Engineer: Which surface of the target does this nanobody cover?

Analyst: The target is an acylphosphatase from Actinomycetota, and the binder covers one side of a helix and the edge of the neighboring strand. All structures and binding effects here are computed estimates, untested by experiment.

Engineer: The target sequence is: MEDRTRVHVFVNGDLPQQEFCDAIATKAEEQNVTGWVKALSDGRIEAVLEGPRDEVYRVVGLCRAGPKGAKVDGVQVDREPPKNEKTFKKKK

The starting binder is: QLQLVESGGGLVQAGGSMRLSCAASGSIDNILMGWHRQAPGKQRELVAAIDNVLTFYDDSVKGRFTISRDNTKNTVYLQMNSLKVEDTAVYYCARGIDDGFFFDYWGQGTQVTVSS

Structure prediction before any mutation:
């Protein structure tokens, strides 16, 4: 059926940004999800997650819950057409 | 035994607006709620979803549809603007299970027909 799902995610709250980006990257790699994650200067986390639907949504679940120490106030998720991301990386 | 009742559908001209409502018989606090639609000859697709912290939109409706909720009324809304003929479908309200986008309780649906 649909082989790939891509979502664009913004997380806001009281976030330990480095730890949050690390957690997303680790989970994405475990779930075979590609894309990227970035700590934004305004305190948010921005991510793009692409891969099989259920695996992508498991990474979204991490964003909803947050790693220990995070207070997640909001998660905006928008589905986008896939762009064939090959790897997962942390952006500066 | 959660029950979901959709309302607000009908006939509308392209470019118009419509608001769907989904009244739940129980609390929707901390529950993922979604609107799906099924157009003739197509599979049912998730259009938008909402819980206490998360919103989700499919790319076909982003910028045109807005999902919202009122926990005091246990009601979820879908505001649909700039409607297109392609939005013609039966729209279903659904309740999610666990942290995936899997939905286990469904309403009967409300027909939205967009005419050119």
């Amino acid at each position: 059926m649909e082989d790939r799902t891509r979502v664009h995610v913004f997380v806001n709250g009281d976030l330990p940004q480095q730890e949050f980006c690390d957690a997303i990257a680790t989970k994405a790699e475990e779930q075979n999800v590609t894309g990227w994650v970035k700590a934004l200067s305004d305190g948010r986390i921005e991510a793009v997650l692409e891969g099989p639907r259920d695996e992508v949504y498991r990474v979204v679940g991490l964003c909803r819950a947050g790693p220990k120490g995070a207070k997640v106030d909001g998660v905006q998720v928008d589905r986008e057409p896939p762009k064939n991301e090959k790897t997962f990386k942390k952006k500066k | 035994q959660l029950q979901l009742v959709e309302s607000g559908g009908g006939l509308v001209q392209a470019g118009g607006s419509m608001r769907l409502s989904c009244a739940a018989s129980g609390s929707i606090d901390n529950i993922l709620m979604g609107w799906h639609r099924q157009a003739p000859g197509k599979q049912r697709e998730l259009v938008a979803a909402i819980d206490n912290v998360l919103t989700f939109y499919d790319d076909s409706v982003k910028g045109r549809f807005t999902i919202s909720r009122d926990n005091t009324k246990n009601t979820v809304y879908l505001q649909m603007n700039s409607l297109k003929v392609e939005d013609t479908a039966v729209y279903y309200c659904a309740r999610g299970i666990d942290d995936g986008f899997f939905f286990d309780y469904w309403g009967q649906g409300t027909q939205v027909t967009v005419s050119s």

Numbering runs sequentially along each chain, without an antibody scheme. In CDR3, binder Phe101 rests against target Tyr57. Before I order Phe101 to Ser, does it hurt binding?

Analyst: Yes, predicted binding suffers badly. The variant has no reliable bound position, so its contacts are unknown, but serine probably offers too little surface to replace the ring.

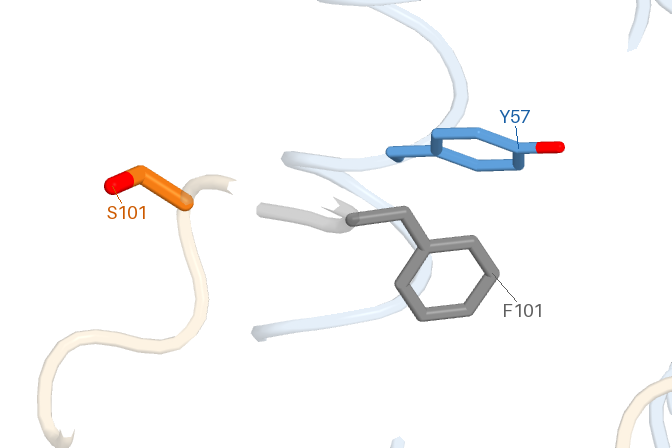
Binder Phe101 to Ser is overlaid on the earlier pose beside target Tyr57, with the old side chain gray, the new one orange and target residues blue. In every panel, a dashed line is a polar contact in that particular model; the text follows the consensus of the predictions, so the two can differ.

Engineer: Is it correct that Phe101 to Thr, at that same contact, outperforms the starting design?

Analyst: No, it is predicted to underperform, again with an uncertain placement. Threonine has a methyl group, but presumably cannot cover target Tyr57 as a broad ring does.

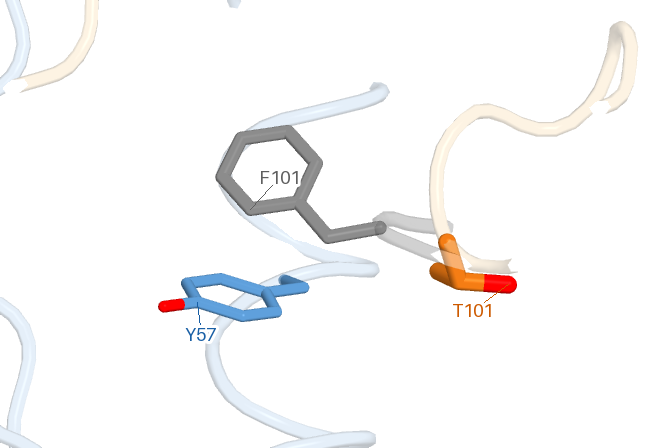
Binder Phe101 to Thr is overlaid on the earlier pose beside target Tyr57.

Engineer: Would Phe101 to Tyr hurt how the binder sticks?

Analyst: Yes, it's predicted to hurt. No dependable complex emerges to show why. The ring is retained, so the added hydroxyl may be poorly accommodated.

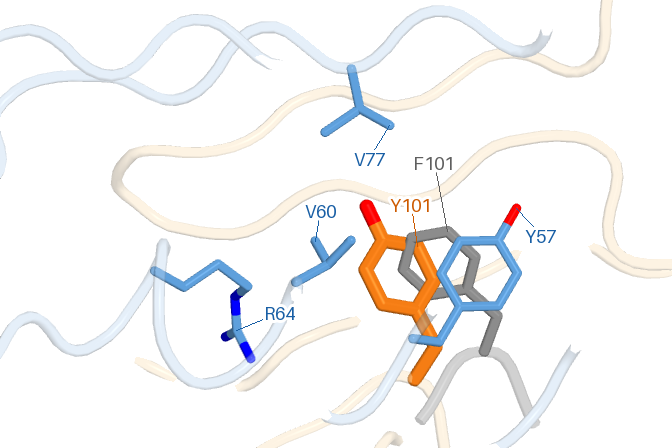
Binder Phe101 to Tyr is shown with target Tyr57, Val60, Arg64 and Val77.

Engineer: In CDR2, binder Asp51 forms a salt bridge with target Arg64. Does Asp51 to Glu weaken or strengthen the association?

Analyst: It weakens the predicted association and leaves the binding geometry unsettled. Since the charge is unchanged, the longer side chain may position it less well.

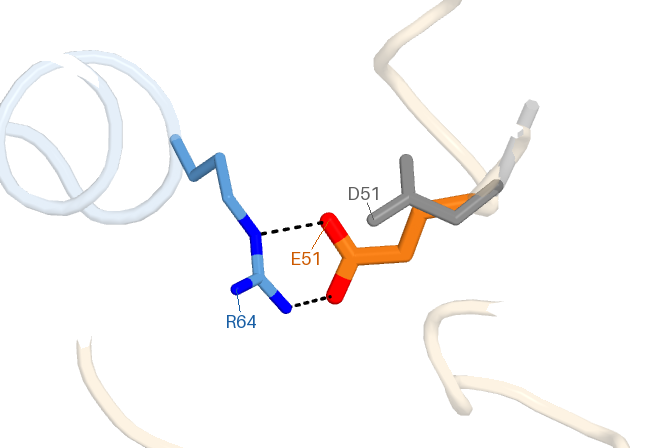
Binder Asp51 to Glu is shown with target Arg64.

Engineer: Binder Val53 touches target Asp73, and its backbone hydrogen-bonds to that of target Val75. How does Val53 to Trp compare with the start in affinity?

Analyst: It falls far short in the predictions. Its contacts can't be assigned with confidence, though the large indole may be hard to fit where the backbones meet.

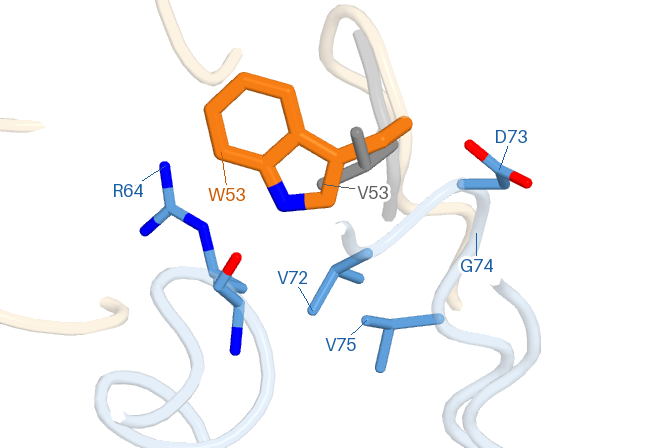
Binder Val53 to Trp is shown with target Arg64 and Val72 through Val75.

Engineer: Binder Asp58 makes a salt bridge with target Arg79. Before Asp58 to Ser goes on the order sheet, does it hurt binding?

Analyst: Yes, binding is expected to suffer. The modeled placement is unreliable, but serine has no charge to pair with arginine, which is the likely cost.

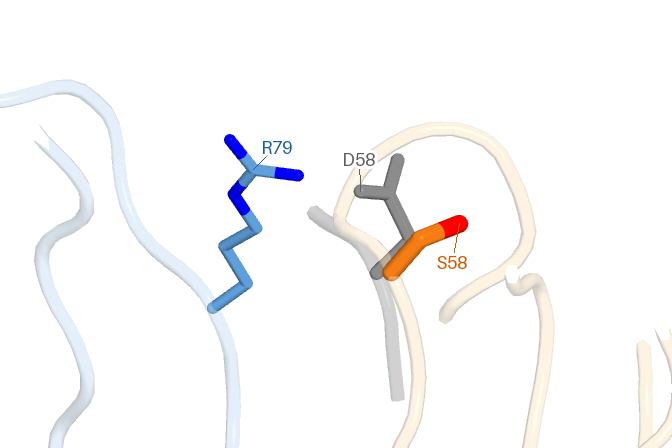
Binder Asp58 to Ser is shown with target Arg79.

Engineer: Binder Leu54 nestles against target Arg64, Val75 and Val77. Is it correct that Leu54 to Ala outperforms the start?

Analyst: No, it is predicted to underperform, with no clear bound arrangement. Alanine is probably too short to fill the space against those valines. The start remains the best design so far.

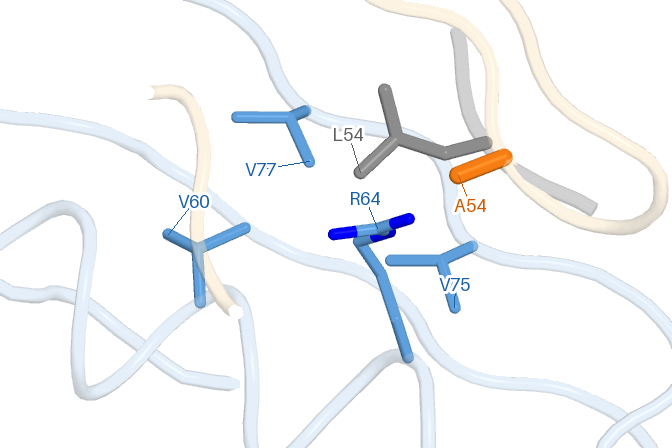
Binder Leu54 to Ala is shown with target Val60, Arg64, Val75 and Val77.

Engineer: The binder's own Tyr57 pairs through backbone hydrogen bonds with target Val77 and Arg79. Would Tyr57 to Arg hurt binding?

Analyst: No, it's predicted to help greatly. The backbone bonds persist, and arginine adds a salt bridge to target Asp78. Side chains alternate sides along a strand, so Asp78 points away from its neighbors and apparently rewards a positive partner on that face. This becomes the best design so far, and the mutation carries forward.

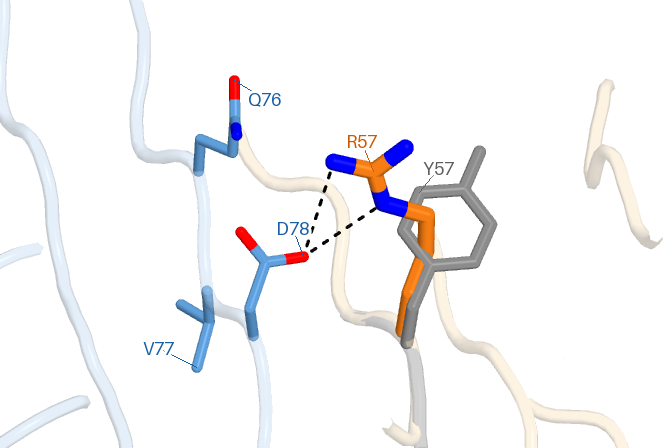
Binder Tyr57 to Arg is shown with target Gln76, Val77 and Asp78.

Engineer: Binder Phe56 lies against target Tyr57, Val77 and Arg79. Does Phe56 to Ser weaken or strengthen the association?

Analyst: It weakens it sharply in the model. Serine touches target Val77 and hydrogen-bonds to its backbone, but no longer reaches Tyr57 or Arg79. That bond seems a poor exchange for the ring's broad packing.

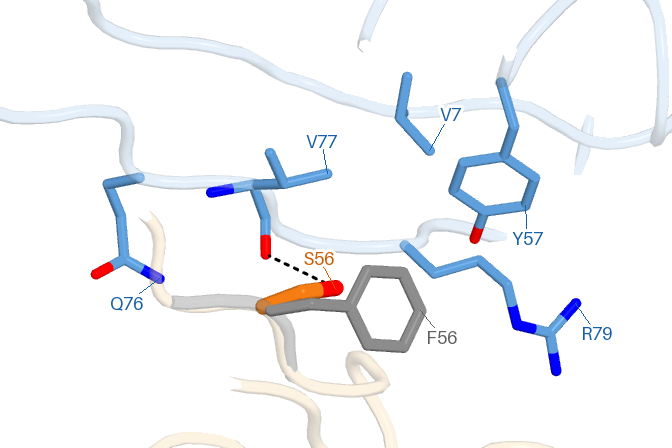
Binder Phe56 to Ser is shown with target Val7, Tyr57, Gln76, Val77 and Arg79.

Engineer: Binder Arg57 now bridges to target Asp78 and pairs with the backbone on either side. How does Arg57 to His compare with the best design so far?

Analyst: Its predicted affinity falls far short. Histidine only grazes target Val77, Asp78 and Arg79, and binder Asp59 loses its backbone bond to target Arg79. Without the salt bridge, this end of the strand pairing appears to loosen.

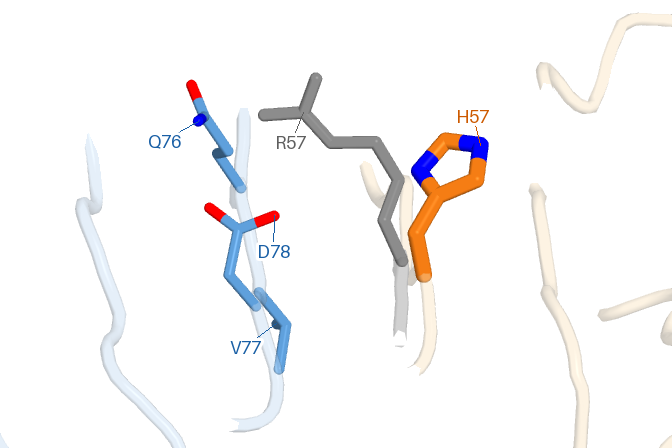
Binder Arg57 to His is shown with target Gln76, Val77 and Asp78.

Engineer: Take binder Val53 to Trp again, beside target Asp73 and Val75, now with binder Arg57 present. Before I order it, does it hurt binding?

Analyst: Yes, predicted binding suffers heavily. Tryptophan keeps both the Asp73 contact and the Val75 backbone bond, so the contacts don't explain the drop. Its bulk remains a possible cause.

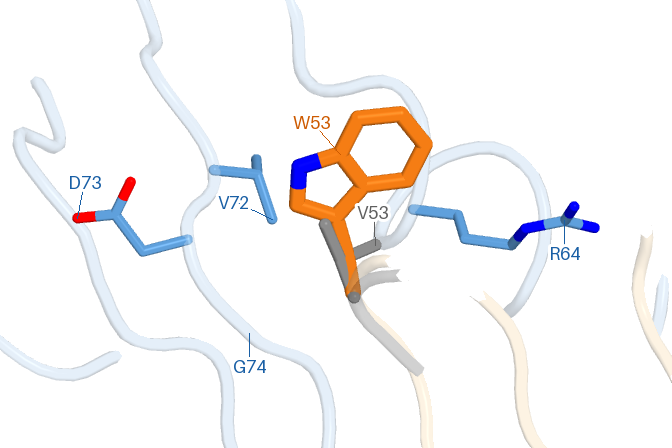
Binder Val53 to Trp is shown with target Arg64, Val72, Asp73 and Gly74.

Engineer: Is it correct that binder Leu54 to Ser, replacing the leucine against target Arg64, Val75 and Val77, outperforms the best design so far?

Analyst: No, it is predicted to underperform by a wide margin. Serine still meets Arg64 and Val75 but loses Val77, and a new backbone hydrogen bond from binder Gly100 to target Arg64 doesn't compensate. As with alanine, this suggests a need for a larger nonpolar side chain.

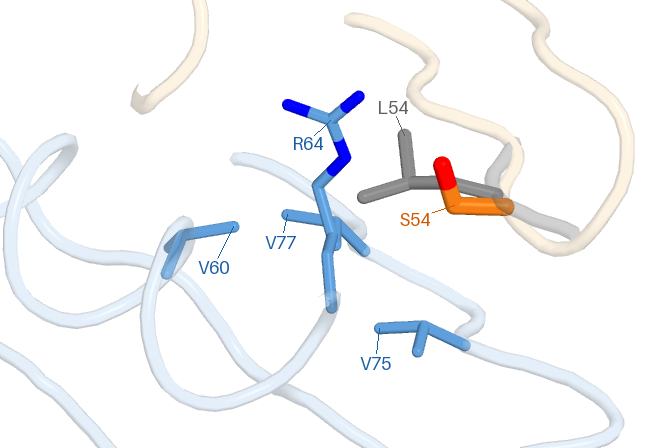
Binder Leu54 to Ser is shown with target Val60, Arg64, Val75 and Val77.

Engineer: Would binder Asp58 to Tyr, at the salt bridge with target Arg79, hurt how the binder sticks?

Analyst: Yes, it's predicted to hurt a great deal. Tyrosine leans on Arg79 and hydrogen-bonds to it, but is neutral. With serine also faring worse here, the negative charge seems to be what matters.

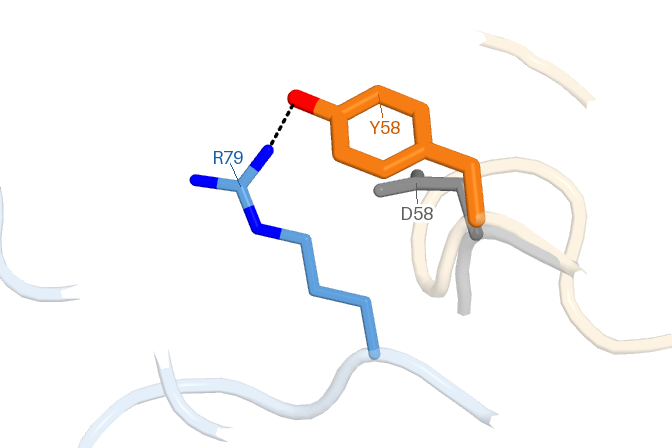
Binder Asp58 to Tyr is shown with target Arg79.

Engineer: Back at binder Val53, next to target Asp73 and Val75, does Val53 to Ser weaken or strengthen the association?

Analyst: It greatly weakens the computed association. The backbone bond to Val75 survives, but the packing against Asp73 disappears. Being small evidently isn't enough, and valine's nonpolar surface probably contributes.

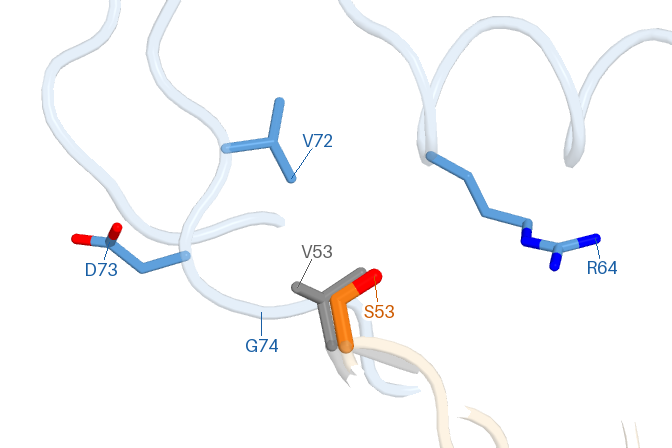
Binder Val53 to Ser is shown with target Arg64, Val72, Asp73 and Gly74.

Engineer: At that same position, how does Val53 to Gln compare with the best design so far?

Analyst: It falls short in predicted affinity. Glutamine keeps the Val75 bond and adds hydrogen bonds to the backbones of target Arg64 and Val72, but gives up the Asp73 contact. Those bonds may not repay the lost packing and the cost of stripping water from an amide.

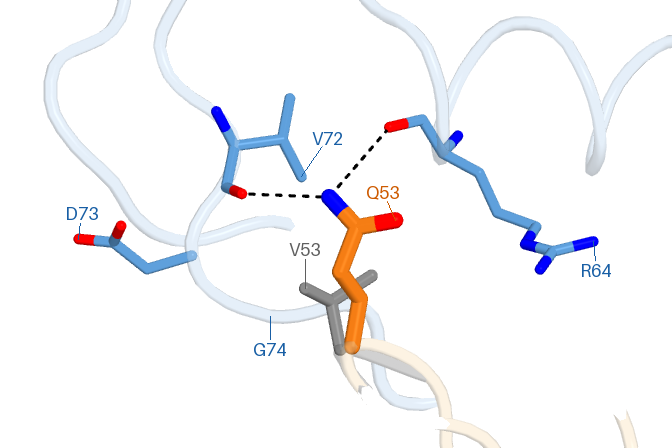
Binder Val53 to Gln is shown with target Arg64, Val72, Asp73 and Gly74.

Engineer: In CDR3, binder Phe102 sits against target Asp54. Before I order Phe102 to Tyr, does it hurt binding?

Analyst: No, it actually helps predicted binding. Tyrosine keeps that contact and adds a hydrogen bond to Asp54, plausibly because its hydroxyl gives the carboxylate a partner. It joins Arg57 in the best design so far.

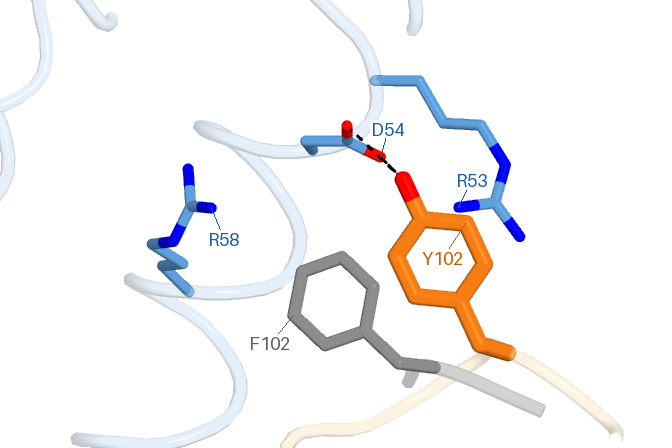
Binder Phe102 to Tyr is shown with target Arg53, Asp54 and Arg58.

Engineer: Binder Thr55 pairs backbone to backbone with target Val75 and Val77. Is it correct that Thr55 to Trp outperforms that updated design?

Analyst: No, it is predicted to underperform. Those bonds hold, but binder Asp59 loses contact with target Pro81, binder Lys62 with target Asp78, and binder Phe101 loses its backbone bond to target Arg53. The bulky ring may shift the binder enough to disturb distant contacts.

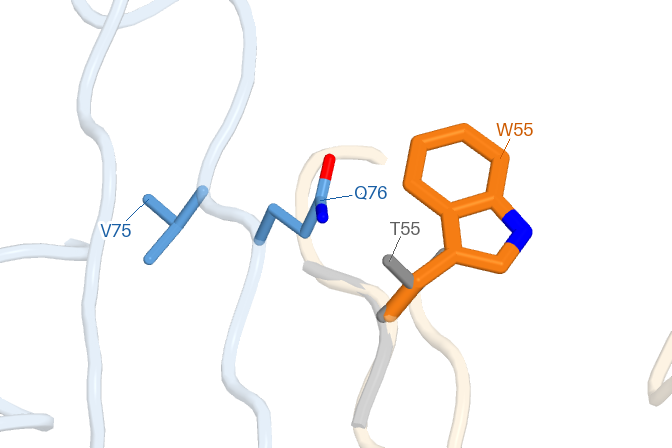
Binder Thr55 to Trp is shown with target Val75 and Gln76.

Engineer: Binder Gly100 in CDR3 has no consistent contact with the target. Would Gly100 to Leu hurt how the binder sticks?

Analyst: No, it's expected to help. Leucine settles against target Asp54, Tyr57 and Arg58, and its backbone hydrogen-bonds to target Arg53, which binder Tyr102 now also touches. It likely covers helix surface that glycine leaves open, including the nonpolar stems of charged side chains. The mutation is kept.

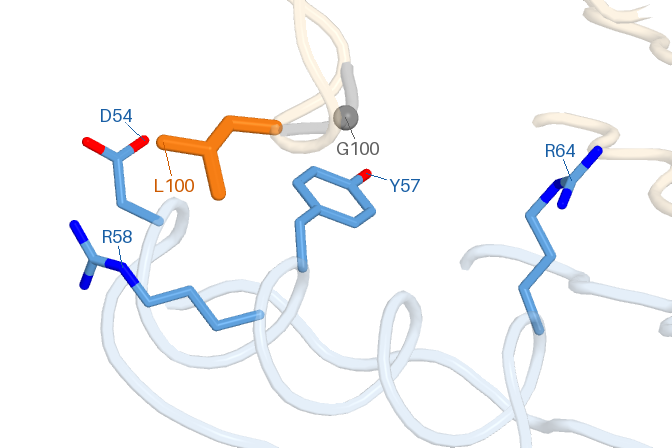
Binder Gly100 to Leu is shown with target Asp54, Tyr57, Arg58 and Arg64.

Engineer: Which design is best overall?

Analyst: The one combining Tyr57 to Arg, Phe102 to Tyr and Gly100 to Leu. It is predicted to bind far better than the start, and its interface is modeled with confidence.

Its sequence is: QLQLVESGGGLVQAGGSMRLSCAASGSIDNILMGWHRQAPGKQRELVAAIDNVLTFRDDSVKGRFTISRDNTKNTVYLQMNSLKVEDTAVYYCARGIDDLFYFDYWGQGTQVTVSS

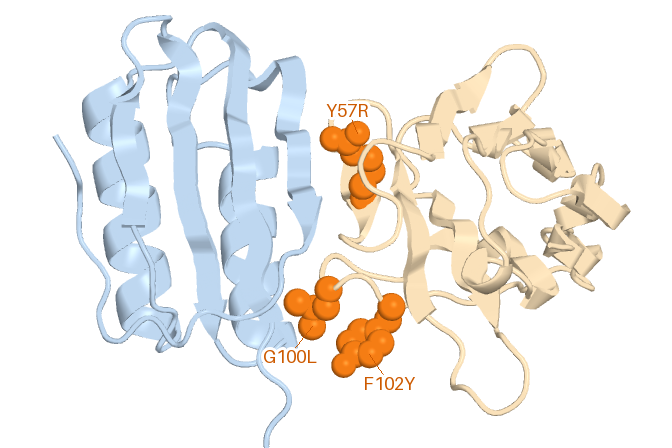
The whole final complex is shown with the target pale blue, the binder pale orange and the side chains that differ from the start as orange spheres.

Engineer: What does this target want from a binder?

Analyst: The predictions favor a binder that pairs with the target's strand edge, through the backbones of binder residues 53, 55, 57 and 59 against target Val75, Val77 and Arg79. Along that stretch they favor a compact, nonpolar Val53 on the binder, with larger hydrophobic side chains, Leu54 and Phe56, covering the target's valines. Complementary charges surround these: binder Asp51 and Asp58 meet target Arg64 and Arg79, while binder Arg57 and Lys62 meet target Asp78.

On the helix, they favor hydrophobic cover of target Tyr57 by binder Leu100 and Phe101, and a ring that can donate a hydrogen bond, binder Tyr102, beside target Asp54.

On the binder, they argue against shrinking Leu54, Phe56 or Phe101, adding a hydroxyl to Phe101, lengthening Asp51, or removing the charge at 57 or 58. They also disfavor tryptophan at 53 or 55, and polar replacements at 53, even one that makes extra hydrogen bonds.